The target was the cystatin domain of human histidine-rich glycoprotein.

Target sequence: VSPTDCSAVEPEAEKALDLINKRRRDGYLFQLLRIADAHLDRVENTTVYYLVLDVQESDCSVLSRKYWNDCEPPDSRRPSEIVIGQCKVIATRHSHESQDLRVIDFNCTTSSVSSALA

Starting antibody Fv, numbered sequentially along each chain: VH: QVQLVQSGAEVKKPGASVKVSCKAFGYTKKRVFFHWVRQAPGQGLEWVGWILFKNGIKNYAQKFQGRVTMTRDTSISTAYMELSRLRSDDTAVYYCARDKGLSAGEGGMAYWGQGTMVTVSS VL: DIQMTQSPSSVSASVGDRVTIACRASQSINKHLNWYQQRPGKAPQLLIYAASNLQSGVPSRFSGSGSGTDFTLTINSLQPEDFATYYCQQSYSLKTTFGGGTKLEIK

The predicted pose of the binder on its target:
Amino acid sequence: VSPTDCSAVEPEAEKALDLINKRRRDGYLFQLLRIADAHLDRVENTTVYYLVLDVQESDCSVLSRKYWNDCEPPDSRRPSEIVIGQCKVIATRHSHESQDLRVIDFNCTTSSVSSALA
Amino acid sequence: QVQLVQSGAEVKKPGASVKVSCKAFGYTKKRVFFHWVRQAPGQGLEWVGWILFKNGIKNYAQKFQGRVTMTRDTSISTAYMELSRLRSDDTAVYYCARDKGLSAGEGGMAYWGQGTMVTVSS
Amino acid sequence: DIQMTQSPSSVSASVGDRVTIACRASQSINKHLNWYQQRPGKAPQLLIYAASNLQSGVPSRFSGSGSGTDFTLTINSLQPEDFATYYCQQSYSLKTTFGGGTKLEIK
Repeated sequence: VSPTDCSAVEPEAEKALDLINKRRRDGYLFQLLRIADAHLDRVENTTVYYLVLDVQESDCSVLSRKYWNDCEPPDSRRPSEIVIGQCKVIATRHSHESQDLRVIDFNCTTSSVSSALA
Repeated sequence: QVQLVQSGAEVKKPGASVKVSCKAFGYTKKRVFFHWVRQAPGQGLEWVGWILFKNGIKNYAQKFQGRVTMTRDTSISTAYMELSRLRSDDTAVYYCARDKGLSAGEGGMAYWGQGTMVTVSS
Repeated sequence: DIQMTQSPSSVSASVGDRVTIACRASQSINKHLNWYQQRPGKAPQLLIYAASNLQSGVPSRFSGSGSGTDFTLTINSLQPEDFATYYCQQSYSLKTTFGGGTKLEIK
């Protein structure tokens, strides 16, 4: 996988984050800051995506059931409330069905602004 | 083609503030970081911070936390950096720069403004 | 923060020479290392992104290599316009950092 492949997988990254958000039970919906890394593996008719996503909490509660892309960032006047994190994701798609992305596994870590910035 | 045009040179006294603008021409719908990078005379490049143009999320170098404010106005495609409580060692050329795209591998700053000289002297 | 160390800090060379500039990160940054050229009085220009990819419009005499912590910029057959200062920069962390620079001077 090359850096140009990260641009090609932006839709998959956005969908994966949506699916991750739907599994979360508390806090605020994550929104995508960037794709920190991406690898693809093709096994027969299946593409496996190994994604590392840099994320930030939005102003939408996970209980809102909104799509994260429709959320605003939190009020910048209170930067100590900004939560930045990283989600490591494994997702799959059959090569002929673009809307059937499935998240196999994910692990998201969050930290204070200074820790996430290291 | 992306082009960044910055506001003109500024001369300020210690304790004052300066606000530098960076107008972007070209397509900017991608989720990209706009960086501010400064360079004191005869010195290397120093990252000040970034703002994510689409939604205003920002991140500052620790050294500037509390003195710098980065904003943007999407209606005129312009990013701003304001530095307060200026000191003589803030004298530098301040550049805005945009990265290539939304991944860490695309985090190279492909587009640079011409720079804005800020001189802080008593 | 991830510290970026460049060596040498300066180098003298002649037109036609081959020059190698090193950049070391204080921790692994995978391949997320970028190289810039800055001519006097000008803004920096991106040369290499993601360790080894040539930015559009950059001559093929420039090349980059490395992964992890150790990275190299190589200029084959120096031209008069290559005498400038070169910076590395890591984009692995959201808090990006630059190396101290390497000044390439004509001998």

All structures and changes in binding described here were predicted by computation, not measured.

The first round changed heavy-chain Ser103 to Phe in CDR-H3, where the serine rested against target Cys6. The design ranked lower, so the starting antibody remained the baseline. It could not be placed reliably on the target, leaving no contacts to explain the loss.

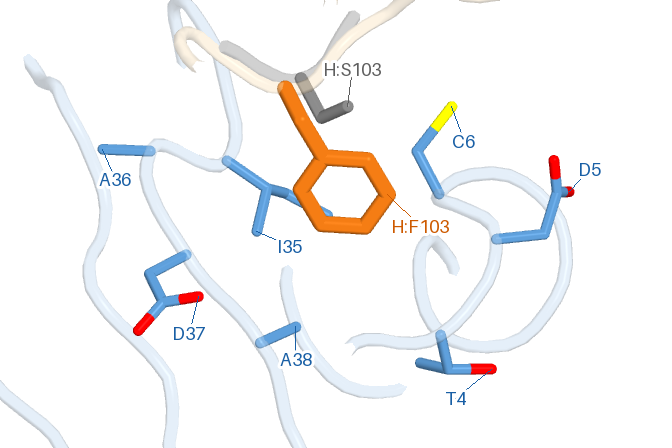
Heavy-chain Ser103 to Phe near target Cys6 and Ile35, with the old side chain gray, the new one orange and target residues blue. Throughout, dashed lines are the polar contacts of just the one model drawn; the text counts only contacts that most of the models share.

Round two combined heavy-chain Arg31 to Met, Asn55 to Gln, Leu102 to Ile and Gly105 to Pro. Arg31 had formed a salt bridge with target Glu14 and touched target Leu32 and Trp68. Asn55 had met target Pro73, Leu102 had met target Glu10 and Ile35, and Gly105 had no steady partner. The prediction was essentially unchanged, and the baseline stood. Met31 lost the salt bridge, while Pro105 reached target Pro3 and Cys6. Heavy-chain Lys30 took over the pairing with Glu14, which may have compensated.

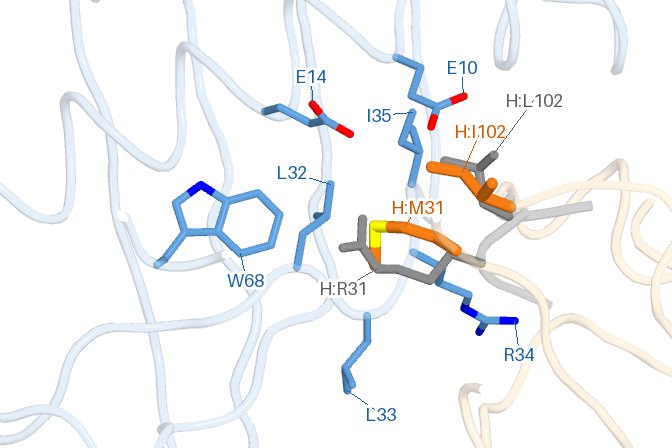
Heavy-chain Arg31 to Met and Leu102 to Ile, with target Glu14, Leu32 and Ile35.

Round three tried heavy-chain Leu102 to Thr and Glu106 to Ser with light-chain Leu94 to Asn and Lys95 to Leu. Leu102 had lain against target Glu10 and Ile35, and Leu94 against target Arg34, Asp54 and Ile84; the others made little contact. This design came out behind in the prediction and was dropped. Its placement was uncertain, but replacing the leucines with polar residues plausibly cost hydrophobic packing.

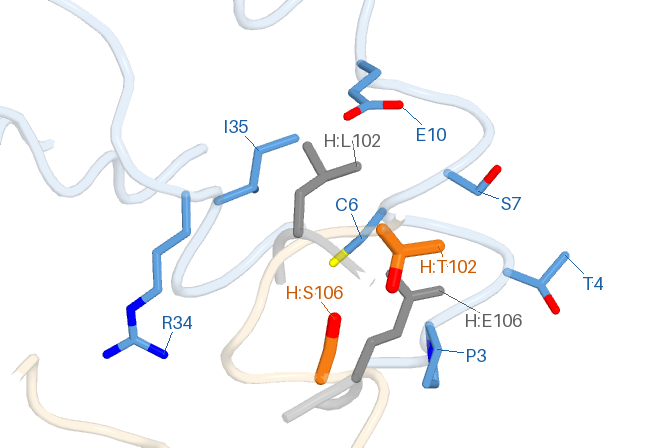
Heavy-chain Leu102 to Thr and Glu106 to Ser, with target Ser7, Glu10 and Ile35.

Round four changed only light-chain Lys95 to Trp, at a CDR-L3 position with no lasting target contact. The modelled interface improved, and this became the baseline. The tryptophan packed against target Ile84 and Val113, suggesting that its broad ring covered a nonpolar patch the charged lysine had left unused.

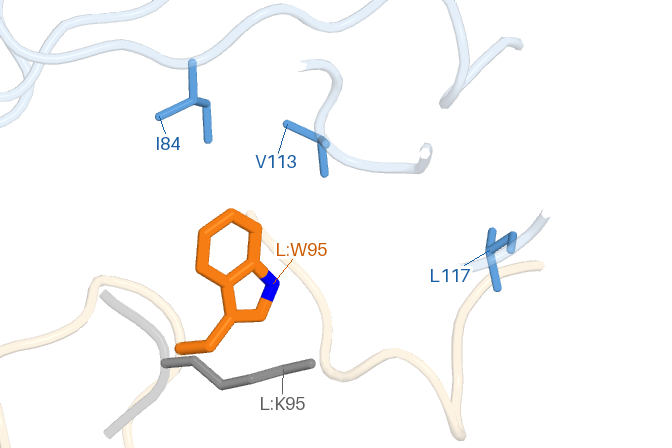
Light-chain Lys95 to Trp, with target Ile84, Val113 and Leu117.

Round five made heavy-chain Arg31 to Gly, Lys58 to Thr, Leu102 to Ile and Gly105 to Pro. In this baseline Arg31 paired with target Glu10 and Glu14, Leu102 touched target Glu10, Arg34 and Ile35, and the others were peripheral. The variant ranked far lower and was discarded. No dependable complex emerged. Removing the Arg31 side chain was a likely cause, though it was not tested alone.

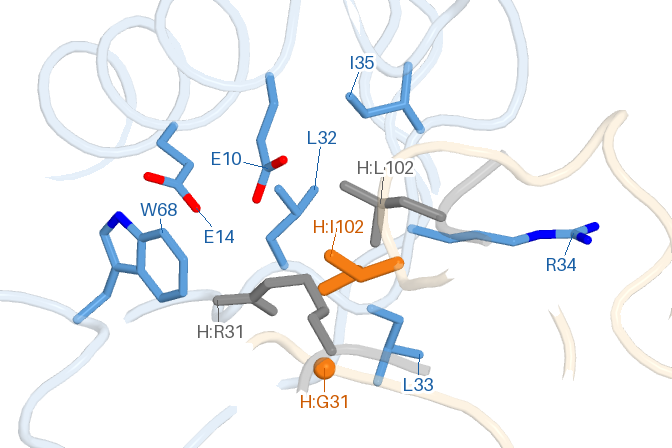
Heavy-chain Leu102 to Ile and Arg31 to Gly, with target Glu10, Glu14 and Ile35.

Round six brought together heavy-chain Asn55 to Leu, Lys58 to Thr, Leu102 to Ile and Ser103 to Phe. Asn55 had grazed target Gln31 and Pro73, Lys58 was free, and Leu102 sat as before. Ser103 had touched target Cys6 and hydrogen-bonded to the backbone of target Pro3. The design was predicted to bind far more tightly, and all four mutations were carried forward.

Leu55 now lay against target Gln31 and Asn69, Phe103 covered target Cys6 and Ile35, and Ile102 kept the backbone hydrogen bond to Ile35. Burying more nonpolar surface probably helped, but no single mutation could be credited. Phe103 had been unfavorable alone, so its effect apparently depended on the surrounding sequence.

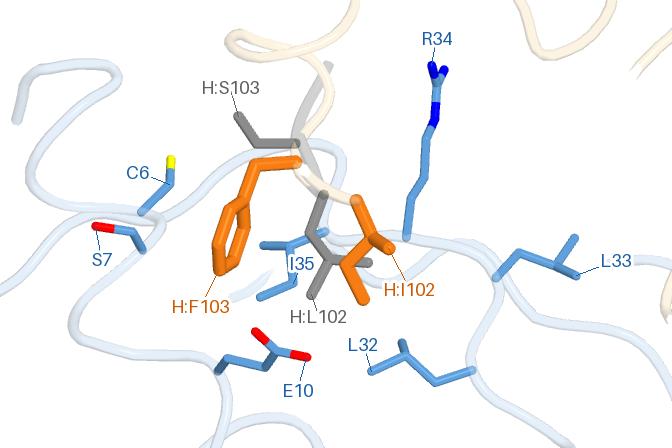
Heavy-chain Leu102 to Ile and Ser103 to Phe, with target Cys6, Glu10, Arg34 and Ile35.

Round seven changed heavy-chain Ala104 to Leu. The alanine had touched target Arg34 and Ala36 and shared a backbone hydrogen bond with target Ile35. The predicted effect was negative, and the baseline stayed. Leucine kept those contacts, but heavy-chain Arg31 lost its salt bridges, hinting that the added bulk disturbed the fit elsewhere in this background.

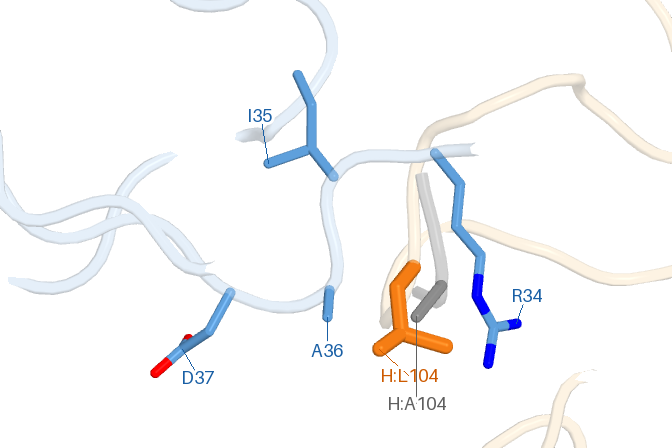
Heavy-chain Ala104 to Leu, with target Arg34, Ile35 and Ala36.

Round eight combined heavy-chain Lys54 to Leu, Ala104 to Trp and Glu106 to Val with light-chain Leu94 to Asp. Ala104 and Leu94 had both packed along the target strand around Arg34, while Lys54 and Glu106 only skimmed the target. The modelled interface deteriorated sharply, and the set was rejected. With no trustworthy structure, crowding by tryptophan and a charge beside target Leu33 were only possible explanations.

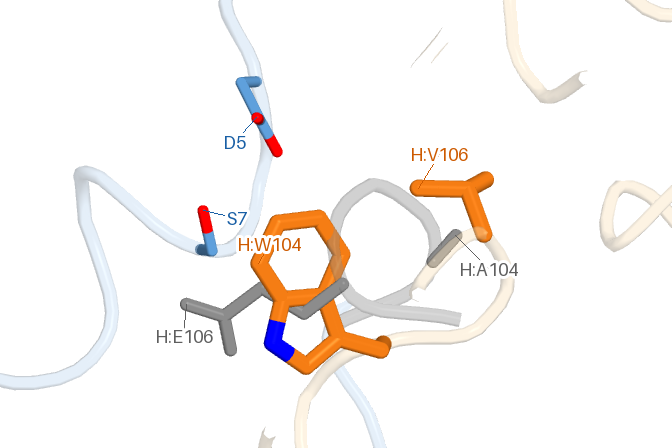
Heavy-chain Ala104 to Trp and Glu106 to Val near target Asp5 and Ser7, with the old binder laid onto the new pose.

Round nine paired heavy-chain Leu55 to Gln with light-chain His32 to Asn, Asn53 to Thr and Trp95 to Lys. Leu55 had contacted target Gln31 and Asn69, and Trp95 target Ile84, Ala116 and Leu117; the others made glancing contact. The design ranked about level and was not adopted. The packing at positions 55 and 95 disappeared, while heavy-chain Phe103 gained target Thr4 and Asp5. That may have offset the loss of the previously helpful tryptophan.

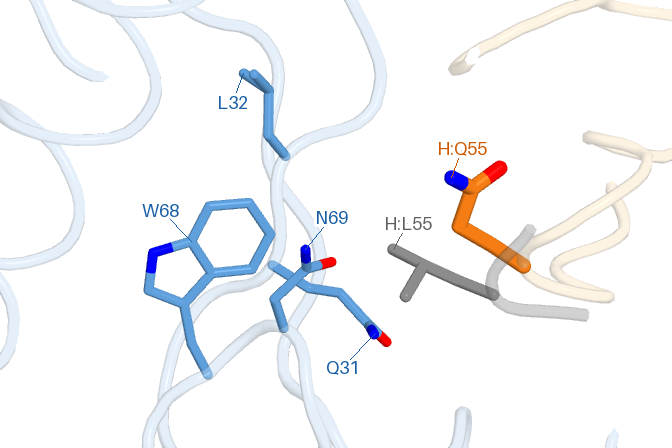
Heavy-chain Leu55 to Gln, with target Gln31 and Asn69.

Round ten isolated heavy-chain Gly105 to Pro, where glycine had no steady partner. Predicted binding hardly moved, and glycine stayed. Proline touched target Ala36, so the loop seemed to accept its rigid ring without profiting from it.

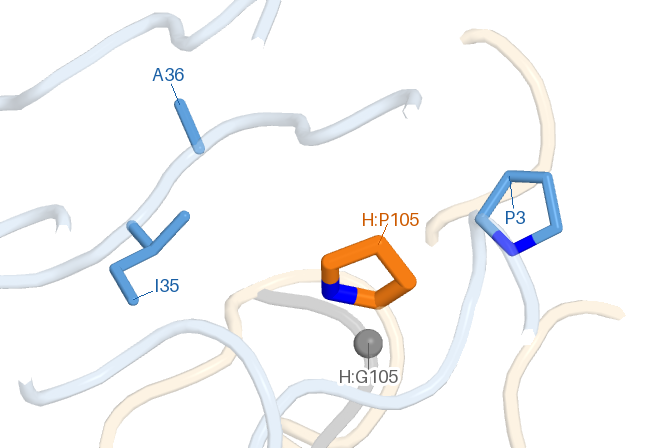
Heavy-chain Gly105 to Pro, with target Pro3, Ile35 and Ala36.

Round eleven changed heavy-chain Lys30 to Asp, reversing a CDR-H1 charge that had no stable target contact. The predicted effect was neutral, leaving the baseline in place. Aspartate also stayed clear of the target, which probably explained the indifference.

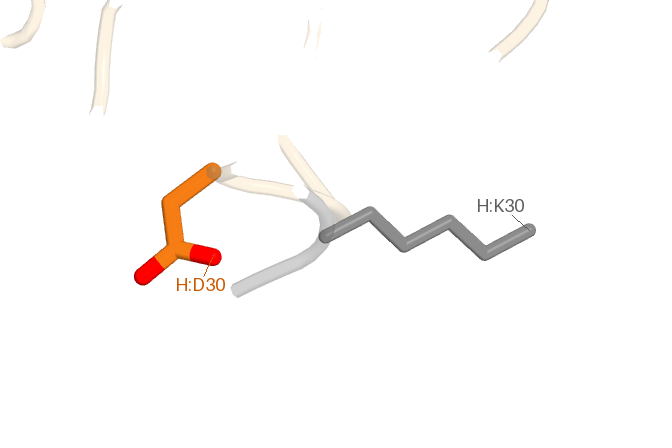
Heavy-chain Lys30 to Asp, with no target residue close enough to draw.

Round twelve made heavy-chain Lys30 to Thr and Phe33 to Lys, plus light-chain His32 to Asn and Asn53 to Thr. Only Phe33 had substantial contacts, with target Leu33 and Arg34. The design came out far behind in the prediction and was set aside. Its binding geometry was unresolved, but trading an aromatic ring for a positive charge beside that arginine was the likeliest problem.

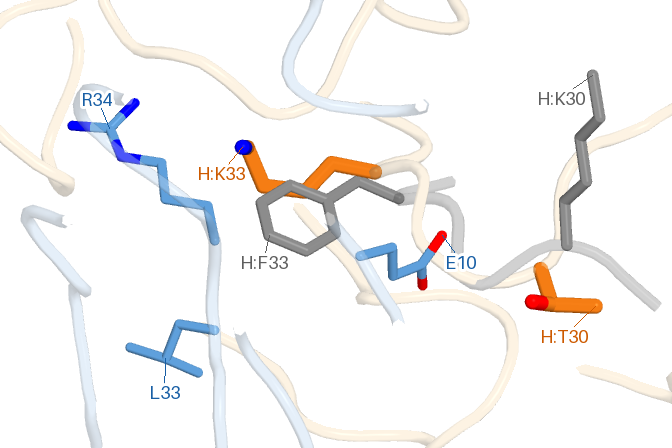
Heavy-chain Phe33 to Lys and Lys30 to Thr, with target Glu10, Leu33 and Arg34.

Round thirteen changed heavy-chain Arg31 to Lys. Arginine had bridged target Glu10 and Glu14, leaned on target Trp68 and hydrogen-bonded to target Asn69. The ranking was about the same, and arginine was retained. Lysine kept only the Glu14 salt bridge, suggesting that arginine's wider network was not essential.

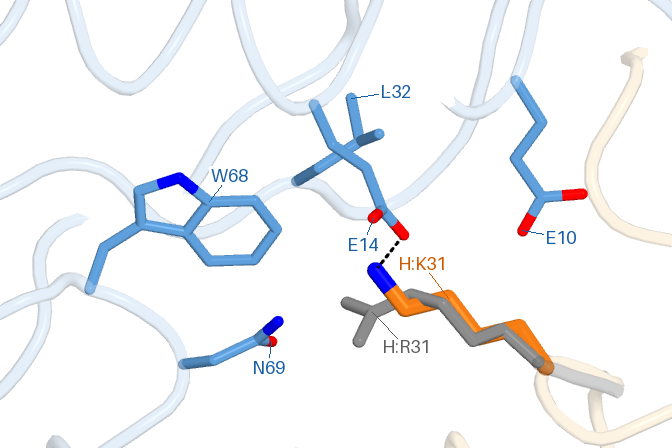
Heavy-chain Arg31 to Lys, with target Glu10, Glu14, Trp68 and Asn69.

Round fourteen tested heavy-chain Gly56 to Tyr in CDR-H2, where glycine brushed target Pro73. The variant was predicted to bind more weakly and was dropped. Tyrosine gained no packing, and neighboring heavy-chain Ile57 lost target Gln31. The loop may have needed glycine's small size or backbone freedom.

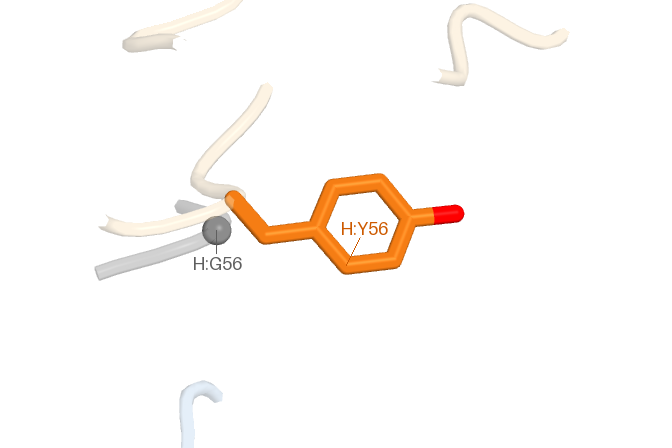
Heavy-chain Gly56 to Tyr, with no target residue near enough to show.

Round fifteen combined heavy-chain Arg31 to Lys, Leu55 to Ile and Phe103 to Asn with light-chain Ser93 to Tyr. Arg31 had held the target's glutamates, Leu55 had met target Gln31 and Asn69, Phe103 had covered target Cys6 and Ile35, and Ser93 had grazed target Arg34. The design ranked far lower and was not kept. The antibody shifted, and Asn103 hydrogen-bonded to target Asp5 but no longer reached Ile35. Lost hydrophobic cover may have contributed.

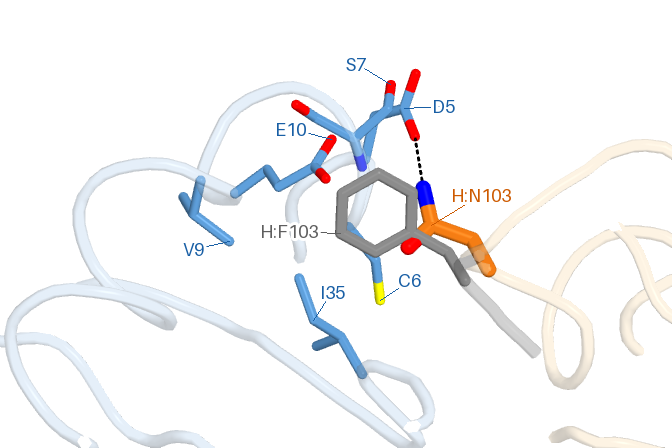
Heavy-chain Phe103 to Asn, with target Asp5, Cys6, Ser7 and Ile35.

Round sixteen tried heavy-chain Phe33 to Asp and Phe103 to Leu with light-chain Ser91 to Tyr and Tyr92 to Arg. Phe33 had rested on target Leu33 and Arg34, and Phe103 on target Cys6 and Ile35, while both light-chain backbones hydrogen-bonded to Arg34. The modelled interface deteriorated, so the baseline held. Those backbone bonds survived and Leu103 kept the phenylalanine's partners, but Asp33 scarcely reached the target and heavy-chain Arg31 lost its salt bridges. Suspicion again fell on losing Phe33.

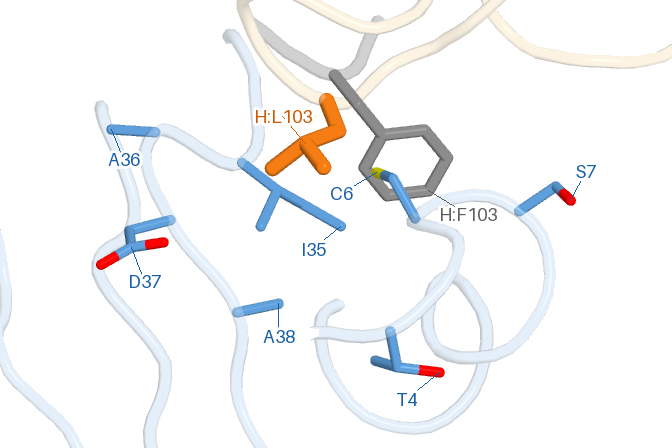
Heavy-chain Phe103 to Leu, with target Cys6, Ile35 and Asp37.

Round seventeen made heavy-chain Phe53 to Pro, Ala104 to Leu and Gly105 to Pro, with light-chain Ser91 to Glu. Phe53 and Gly105 had no steady contacts, Ala104 lay along target Arg34 to Ala36, and the Ser91 backbone bonded to Arg34. The design came out ahead in the prediction and became the baseline.

Leu104 and Glu91 preserved the old contacts, with no salt bridge seen for the glutamate. Heavy-chain Ile102 gained packing against target Ile35, and heavy-chain Phe103 against target Ala38. Since Leu104 alone had been unfavorable and Pro105 alone neutral, the combination may have seated CDR-H3 differently, though the contributions could not be separated.

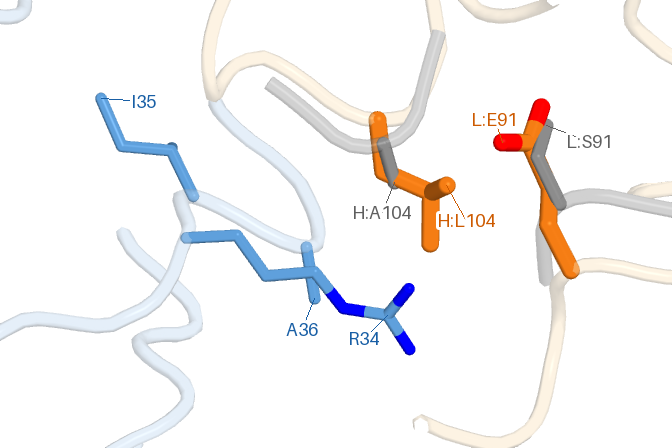
Heavy-chain Ala104 to Leu and light-chain Ser91 to Glu, with target Arg34, Ile35 and Ala36.

This was the best design overall, ranking far higher than the start, with a confidently modelled interface. It carried heavy-chain Pro53, Leu55, Thr58, Ile102, Phe103, Leu104 and Pro105, and light-chain Glu91 and Trp95.

Final sequence: VH: QVQLVQSGAEVKKPGASVKVSCKAFGYTKKRVFFHWVRQAPGQGLEWVGWILPKLGITNYAQKFQGRVTMTRDTSISTAYMELSRLRSDDTAVYYCARDKGIFLPEGGMAYWGQGTMVTVSS VL: DIQMTQSPSSVSASVGDRVTIACRASQSINKHLNWYQQRPGKAPQLLIYAASNLQSGVPSRFSGSGSGTDFTLTINSLQPEDFATYYCQQEYSLWTTFGGGTKLEIK

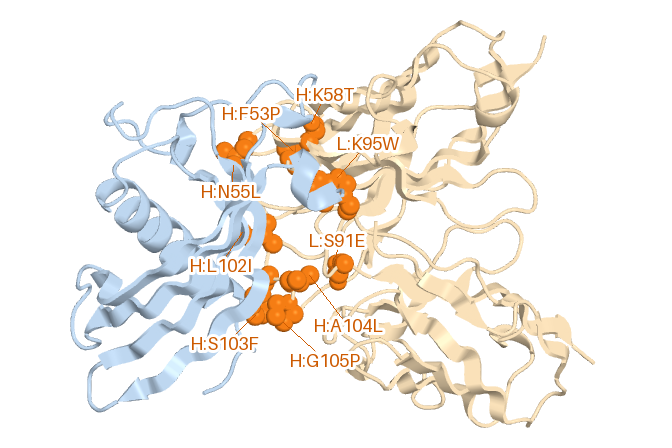
The whole final complex, with the target pale blue, the binder pale orange and side chains that differ from the start as orange spheres.

The predictions favored a binder anchored on the target strand from Leu32 to Ala36. Heavy-chain positions 102 and 104 made backbone hydrogen bonds to target Ile35, and light-chain positions 91 and 92 did so to target Arg34. Around this core, the favored side chains were hydrophobic: an aromatic ring at heavy-chain 33, and aliphatic residues at heavy-chain 102 and light-chain 94. Heavy-chain Leu55, Phe103 and Leu104 were favored as parts of combinations. At the edges, light-chain Trp95 suited the patch around target Ile84, and Arg or Lys at heavy-chain 31 suited target Glu14, although neither feature was indispensable.

The predictions disfavored tyrosine at heavy-chain 56. They also went against combinations that put charged or polar residues at heavy-chain 33, 102 or 103 or light-chain 94, glycine at heavy-chain 31, or tryptophan at heavy-chain 104. Added bulk at heavy-chain 103 or 104 was favored only when other mutations accompanied it.